# Mutating a minibinder against a Fis family transcriptional regulator

The target was a Fis family transcriptional regulator from Bacteriovoracales, or possibly one domain of it.

Target sequence: MKVLLVENDLNFTTVLKMEFEFNNIELYTYSDPKNALTLDENIDHIILDQKLGEYNGIDFIPNFKKKWPLARLVVLTGHGSITSTVDAVKKGADDYLIKPISFPLLLATIKGNRADIQNVLENEEMSLERKEREHIEFVLGQCDGNISKAAKILGLHRQSLQRKLKKYTPK

Starting binder sequence: DVLDDALKFLPEVMPKLKKDGDVSKKELEKILKKAKKFLKELQSEDDDEKDDMTYRKINVIQKLIVKIKVKLLEMSQ

A model of the two together, with the target as the first chain:
Amino acid sequence: MKVLLVENDLNFTTVLKMEFEFNNIELYTYSDPKNALTLDENIDHIILDQKLGEYNGIDFIPNFKKKWPLARLVVLTGHGSITSTVDAVKKGADDYLIKPISFPLLLATIKGNRADIQNVLENEEMSLERKEREHIEFVLGQCDGNISKAAKILGLHRQSLQRKLKKYTPK
Amino acid sequence: DVLDDALKFLPEVMPKLKKDGDVSKKELEKILKKAKKFLKELQSEDDDEKDDMTYRKINVIQKLIVKIKVKLLEMSQ
């Protein structure tokens, strides 16, 4: 899966690069939409910021859709308006998100899985317990499912980790 | 400041952590110490002053620390 990000906020771009890397997703980043259009790659998903310095990113949607007609294109904005949303959709945007946006929601939205989007929205209200679960699951994944190794990395007794995993398993 | 250091630090580290990356135990321990320092600096901000981006930086640095610790554990076996 290859993702193109057009975003001029270097802070946001740096964090997204790391988040996509941890999810094994290939990310191409540009701050200038004209430079992004020179990319010689097959792109599956496009994340396009509306505000790109002096440019309105929405104006470039037709160019991106012409170059990558099968790519899903999601617009990001710092503020939503009915006018800009309608314009983005008319020009071919597949979705539209208002910043700030969590990485799980961004990832679900670019993939276009409605069940995943709904699941992310329902779970964002449980921030502390959810963050603990996500950390434990990430560590366990890094340890290839080895509970004893994961417990050592987490600084937990193996029994304590096993109880936490049993608690977090949905039915 | 912290952002400028992270911009220089993070792109240089990730290739070294790949499965076939060539990195010594001593170098990984140095990287771990630096990552822990960045994490401590980010966490020391008042909760009222932390925005969503600060919390996301904390999360990615924590994940980087886990990857380093796992690689170090594997090298000690």
């Amino acid at each position: 899966m290859k993702v193109l990000l057009v975003e001029n906020d270097l802070n946001f771009t740096t964090v997204l690069k790391m988040e996509f890397e941890f999810n094994n997703i290939e990310l191409y980043t540009y701050s200038d939409p004209k430079n992004a259009l020179t990319l010689d790659e097959n792109i599956d998903h496009i994340i396009l910021d509306q505000k790109l310095g002096e440019y309105n990113g929405i104006d470039f949607i037709p160019n991106f859709k012409k170059k990558w007609p099968l790519a899903r294109l999601v617009v990001l904005t710092g503020h939503g308006s009915i006018t800009s949303t309608v314009d983005a959709v008319k020009k071919g945007a597949d979705d539209y998100l208002i910043k700030p946006i969590s990485f799980p929601l961004l990832l679900a939205t670019i993939k276009g899985n409605r069940a995943d989007i709904q699941n992310v929205l329902e779970n964002e209200e449980m921030s502390l317990e959810r963050k603990e679960r996500e950390h434990i699951e990430f560590v366990l994944g890094q340890c290839d499912g080895n509970i004893s190794k994961a417990a050592k990395i987490l600084g937990l007794h193996r029994q304590s980790l096993q109880r936490k995993l049993k608690k977090y398993t949905p039915k | 400041d912290v952002l400028d250091d992270a911009l220089k630090f993070l792109p240089e580290v990730m290739p070294k952590l790949k499965k076939d990356g060539d990195v010594s135990k001593k170098e990984l321990e140095k990287i771990l110490k630096k990552a822990k320092k960045f994490l401590k600096e980010l966490q020391s901000e008042d909760d009222d002053e932390k925005d969503d981006m600060t919390y996301r930086k904390i999360n990615v640095i924590q994940k980087l620390i886990v990857k380093i610790k796992v690689k170090l554990l594997e090298m000690s076996q």

All structures and binding outcomes here were computed, and none was measured in an experiment.

## 1. K18R, R56E, K69R

R56, on binder helix 3, formed a salt bridge with target E19 and a hydrogen bond to the backbone of target I101. Binder K18 and K69 only grazed target E21 and I153, respectively.

With these mutations, predicted binding appeared diminished, and the starting design remained the parent. The variant could not be placed reliably on the target. R56E was the likeliest cause, since glutamate would repel target E19 and cannot replace arginine as a hydrogen bond donor.

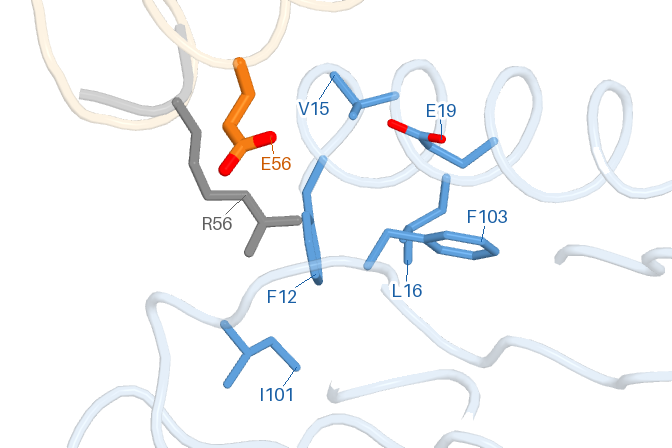
R56E, old side chain in gray and new in orange, with target residues including E19 and I101 in blue. Throughout, dashed lines are the polar contacts of just the one model drawn; only those that persist from model to model count as bonds in the text.

## 2. M14L, E27K, S44D

M14, on binder helix 1, lay against target M18, E21 and F22. E27 and S44, on helix 2, made no lasting target contact.

The predicted verdict was destabilizing for binding, so the parent was retained. No dependable pose emerged, leaving the cause open: either the reshaped side chain at position 14 or the altered charges on helix 2 could have mattered.

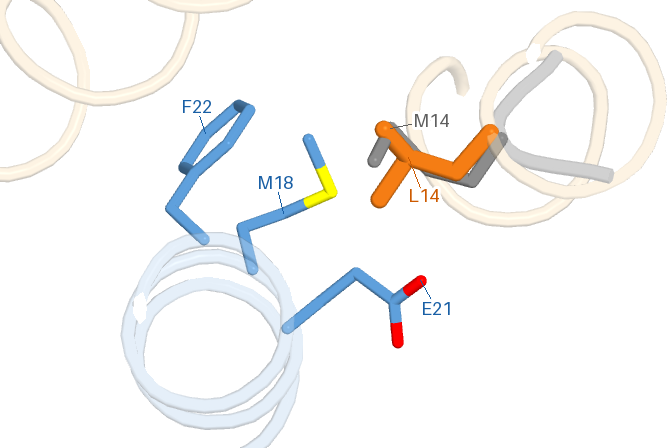
M14L near target M18, E21 and F22, with the variant laid onto the earlier design's pose.

## 3. P11Y, M53L

Binder P11, in helix 1, had no regular partner on the target. M53, in helix 3, rested on target N11, F12 and V15.

This pair improved predicted binding and became the parent. Y11 reached target T14 and K17, while L53 kept target N11 and V15. Binder L3 and D4 also gained contacts, although K57 lost its hydrogen bond. Replacing proline may have steadied helix 1 while adding an aromatic surface, but neither mutation was tested alone.

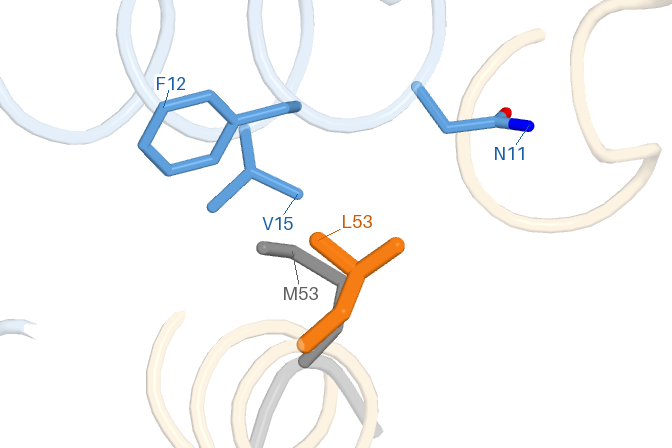
M53L with target N11, F12 and V15.

## 4. D4N, L7F, K57E

On binder helix 1, D4 made a backbone hydrogen bond with target N11, and L7 nestled against target N11, T14 and V15. Binder K57 brushed target V15.

The variant showed a large loss in predicted affinity and was dropped. Its position on the target was uncertain. Phenylalanine may have been too bulky for the leucine's site, or the new negative charge at 57 may have been unfavorable.

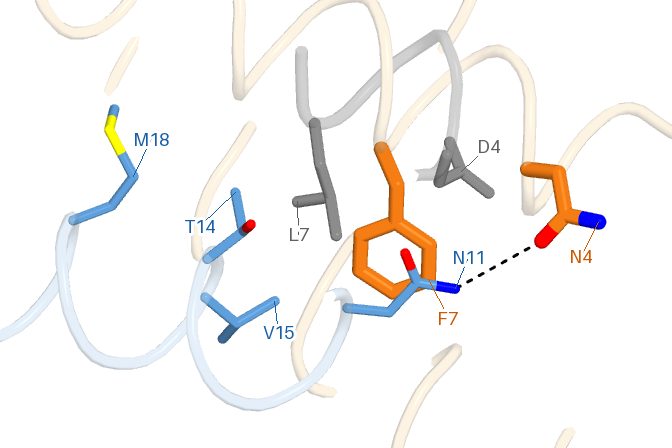
L7F and D4N with target N11, T14, V15 and M18.

## 5. D4T, M14L, K26P

Binder D4 still had its backbone hydrogen bond with target N11, and M14 still covered target M18, E21 and F22. K26, on helix 2, had no steady contact.

In the presence of these mutations, predicted binding appeared enhanced, and all three were carried forward. T4 packed against target L10 and N11 and hydrogen bonded to the latter, as binder K57 now did again. L14 preserved methionine's partners, while binder L3 lost its contacts. The added interactions around target N11 may have helped. Leucine was evidently acceptable at 14 here, suggesting that variant 2 had suffered from its other mutations or its different parent.

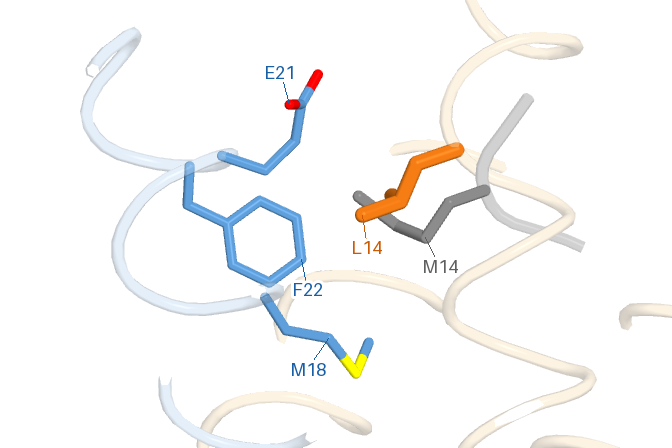
M14L with target M18, E21 and F22.

## 6. P15M, V60I, E74D

On binder helix 3, V60 sat against target M18, E19 and F22, and E74 formed a salt bridge with target K149. P15, on helix 1, made no consistent contact.

The variant was predicted to be neutral for binding, and the parent stood. M15 reached target E21, D74 kept the salt bridge, and I60 traded target F22 for V15. Binder K18 gained hydrogen bonds, but packing was lost elsewhere, so the changes may have cancelled out.

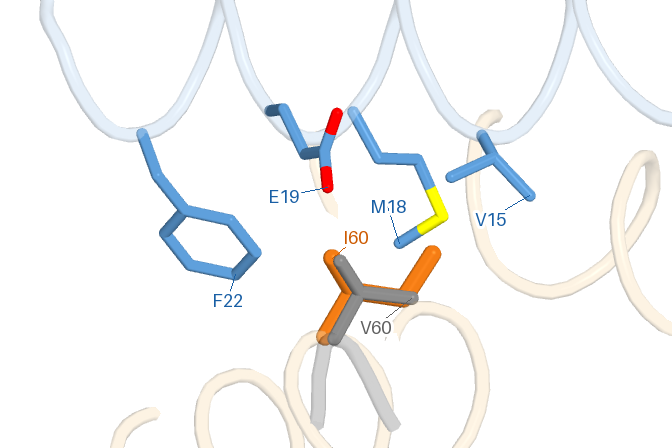
V60I with target V15, M18, E19 and F22.

## 7. Q43E, K57S, I61M

Binder K57 hydrogen bonded to target N11 and leaned on both that residue and target V15. I61, also on helix 3, skimmed target M18, and Q43, on helix 2, had no stable contact.

These mutations improved modelled binding, giving a new parent. S57 only grazed target V15, and neither E43 nor M61 held a contact. On helix 1, binder L7, L10 and L14 gained packing on target N11, M18 and K17, respectively, while T4 lost its hydrogen bond. The contacts did not clearly explain the gain, but K57's hydrogen bond was dispensable in this setting.

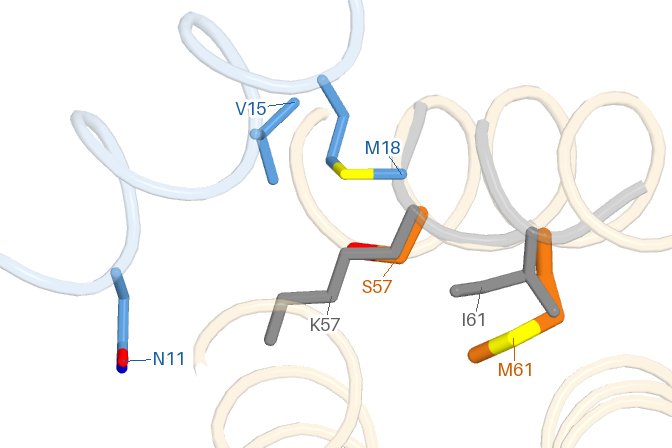
K57S and I61M with target N11, V15 and M18.

## 8. D52Y, K69Y, Q77D

Binder D52, in helix 3, rested against P100 in a target loop. K69 and the terminal Q77 lightly touched target I153 and K149, respectively.

Predicted affinity fell sharply, and the parent was kept. No trustworthy pose was found. A tyrosine ring might have crowded the target loop, although the other two mutations could not be excluded.

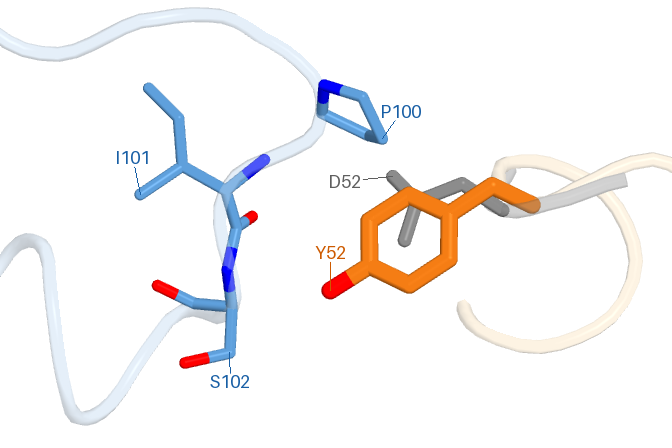
D52Y with target P100, I101 and S102.

## 9. L53H, R56M, E74R

Binder L53 covered target N11, F12 and V15, and R56 held target E19 and the I101 backbone. E74 paired with target K149 but lay near the like-charged target D144.

With these mutations, predicted binding appeared greatly diminished, and none was kept. H53 merely grazed target D9 and N11. M56 packed on target F12 and V15 but lost both polar links, while R74 paired with target D144. Binder N59 and K63 took over contact with target E19. These substitutes apparently could not make up for the leucine's packing and the arginine's bonds.

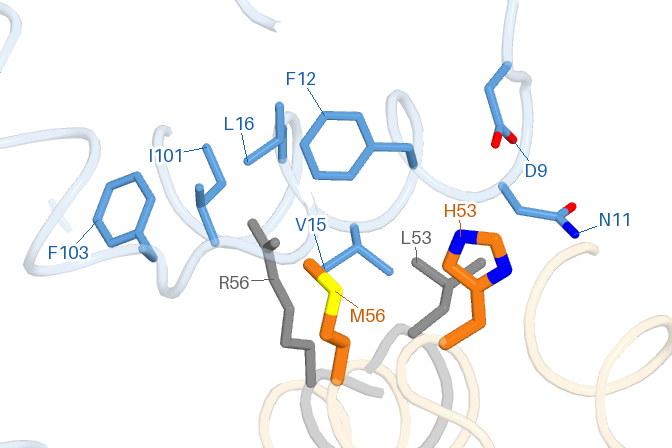
R56M and L53H with target residues including N11, F12, V15 and I101.

## 10. K63H, K67S

Both lysines, on binder helix 3, lay against target F22, and K63 also reached target F138.

The predicted verdict was strongly destabilizing for binding, so the parent stayed. The variant had no convincing pose. Lysine's long hydrocarbon stem can pack against an aromatic ring, and the shorter replacements probably left these phenylalanines poorly covered.

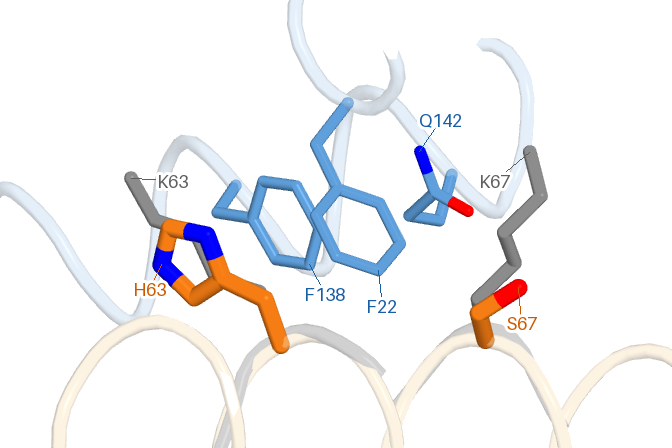
K63H and K67S with target F22, F138 and Q142.

## 11. Y11H, L14D

On binder helix 1, Y11 now rested on target L10, and L14 on target K17, M18 and E21.

This pair severely impaired predicted binding and was discarded. H11 made only glancing contacts, and D14 brought a negative charge close to target E21. Lost hydrophobic packing and charge repulsion were both plausible causes.

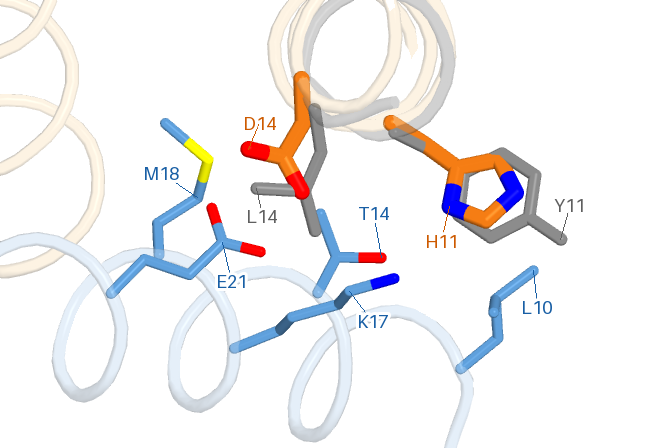
L14D and Y11H with target L10, T14, K17, M18 and E21.

## 12. K30E, I31D, V60I

Binder K30 and I31, on helix 2, had no sustained target contact. In this parent, V60 packed only against target M18.

The variant gave a large predicted affinity loss, leaving the parent unchanged. Yet I60 spread across target V15, M18, E19 and F22, so its contacts offered no explanation. A charged aspartate in place of I31 may have disrupted packing within the binder itself.

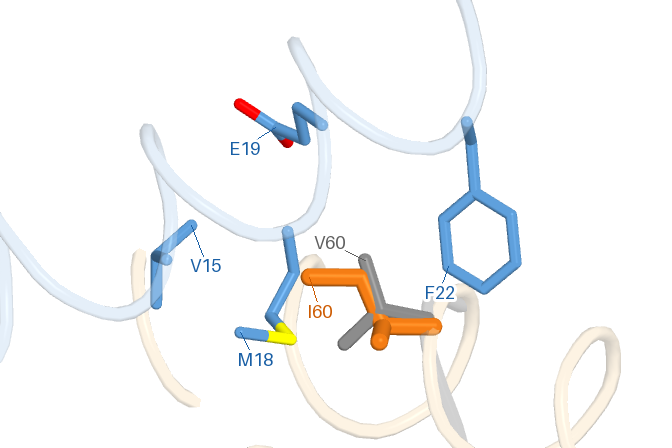
V60I with target V15, M18, E19 and F22.

## 13. L10V, R56F, E74D

Binder L10 lay on target M18, R56 bonded to target E19 and I101, and E74 paired with target K149.

Under these mutations, predicted binding appeared much weaker, and the parent was retained. The complex could not be modelled with confidence. E74D had been tolerated in variant 6, which pointed toward R56F or the shortening of L10. Like glutamate and methionine, phenylalanine could not reproduce arginine's polar bonds.

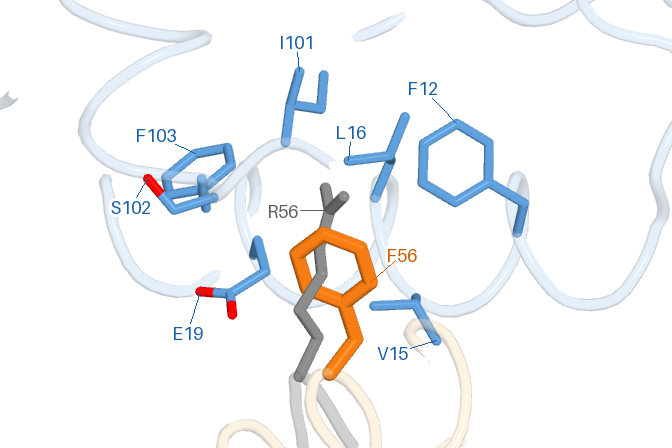
R56F with target residues including F12, V15, E19 and I101.

## 14. K25I, K34G, V60I

Binder K25 and K34, on helix 2, made no persistent target contact, and V60 again packed only on target M18.

The variant was predicted to be stabilizing for binding and became the parent. I60 spanned target V15, M18, E19 and F22, and binder R56 added packing on target V15. Isoleucine's extra carbon may have filled this patch better. However, V60I had also accompanied a neutral result and a large loss, so the helix 2 mutations may have contributed despite making no contact.

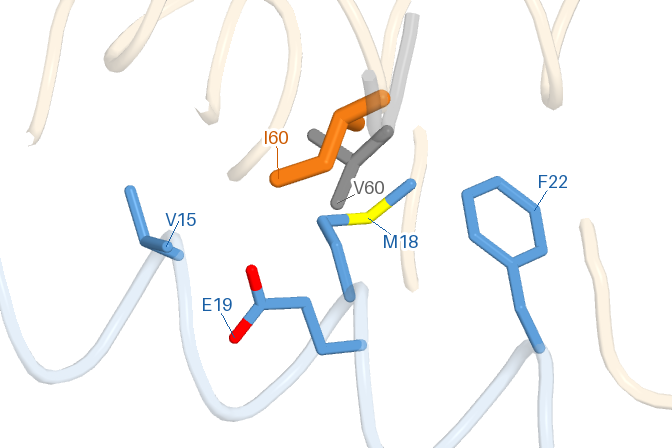
V60I with target V15, M18, E19 and F22.

## 15. K63I, V66H, L73A

Along binder helix 3, K63 touched target F22 and F138, V66 touched target F138 and V139, and L73 lay against target K149 and K152.

These mutations greatly impaired predicted binding and were not kept. I63 retained only target F22, while H66 and A73 had no steady partners. The helix had probably lost too much packing along this stretch.

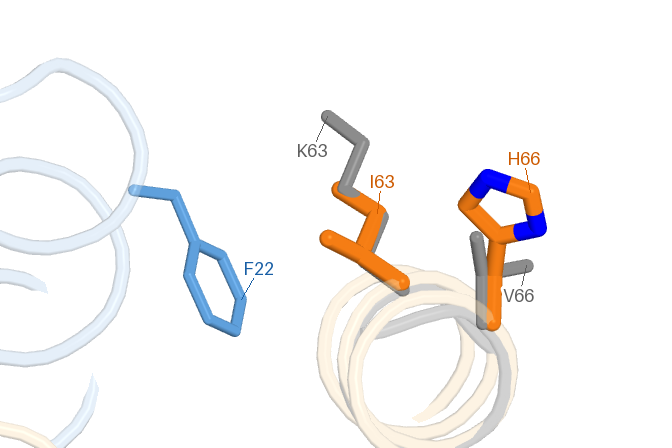
K63I and V66H near target F22, with the old binder laid onto the new pose.

## The final design

Variant 14 was the best overall, with a confidently modelled interface and far better predicted binding than the start. It carried D4T, P11Y, M14L, K25I, K26P, K34G, Q43E, M53L, K57S, V60I and I61M.

Final binder sequence: DVLTDALKFLYEVLPKLKKDGDVSIPELEKILKGAKKFLKELESEDDDEKDDLTYRSINIMQKLIVKIKVKLLEMSQ

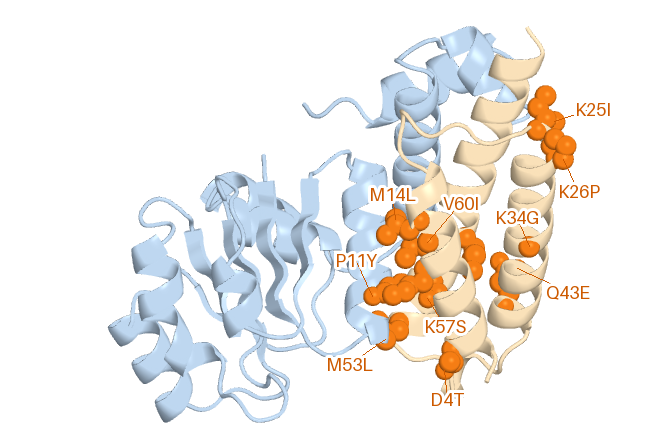
The final complex, target in pale blue and binder in pale orange, with side chains that differ from the start as orange spheres.

## What the target wants from a binder

The predictions favored hydrophobic coverage of the target helix running from L10 to F22. Binder helix 1 supplied leucines at 7, 10, 14 and 17 and tyrosine at 11, while helix 3 supplied L53 and I60. They also favored arginine at binder position 56, linking target E19 to the I101 backbone, with D52 resting on neighboring target P100.

Farther along helix 3, the favored designs kept long side chains at 63 and 67 over target F22 and F138. Aliphatic residues at 66, 70 and 73 covered target residues from F138 to I153, and an acidic residue at 74 paired with target K149.

The predictions disfavored variants that replaced R56, shortened the lysines at 63 and 67, enlarged positions 7 or 52, or put polar residues at 14, 31, 53 or 66. Because mutations always came in groups, these preferences remain inferences about individual positions.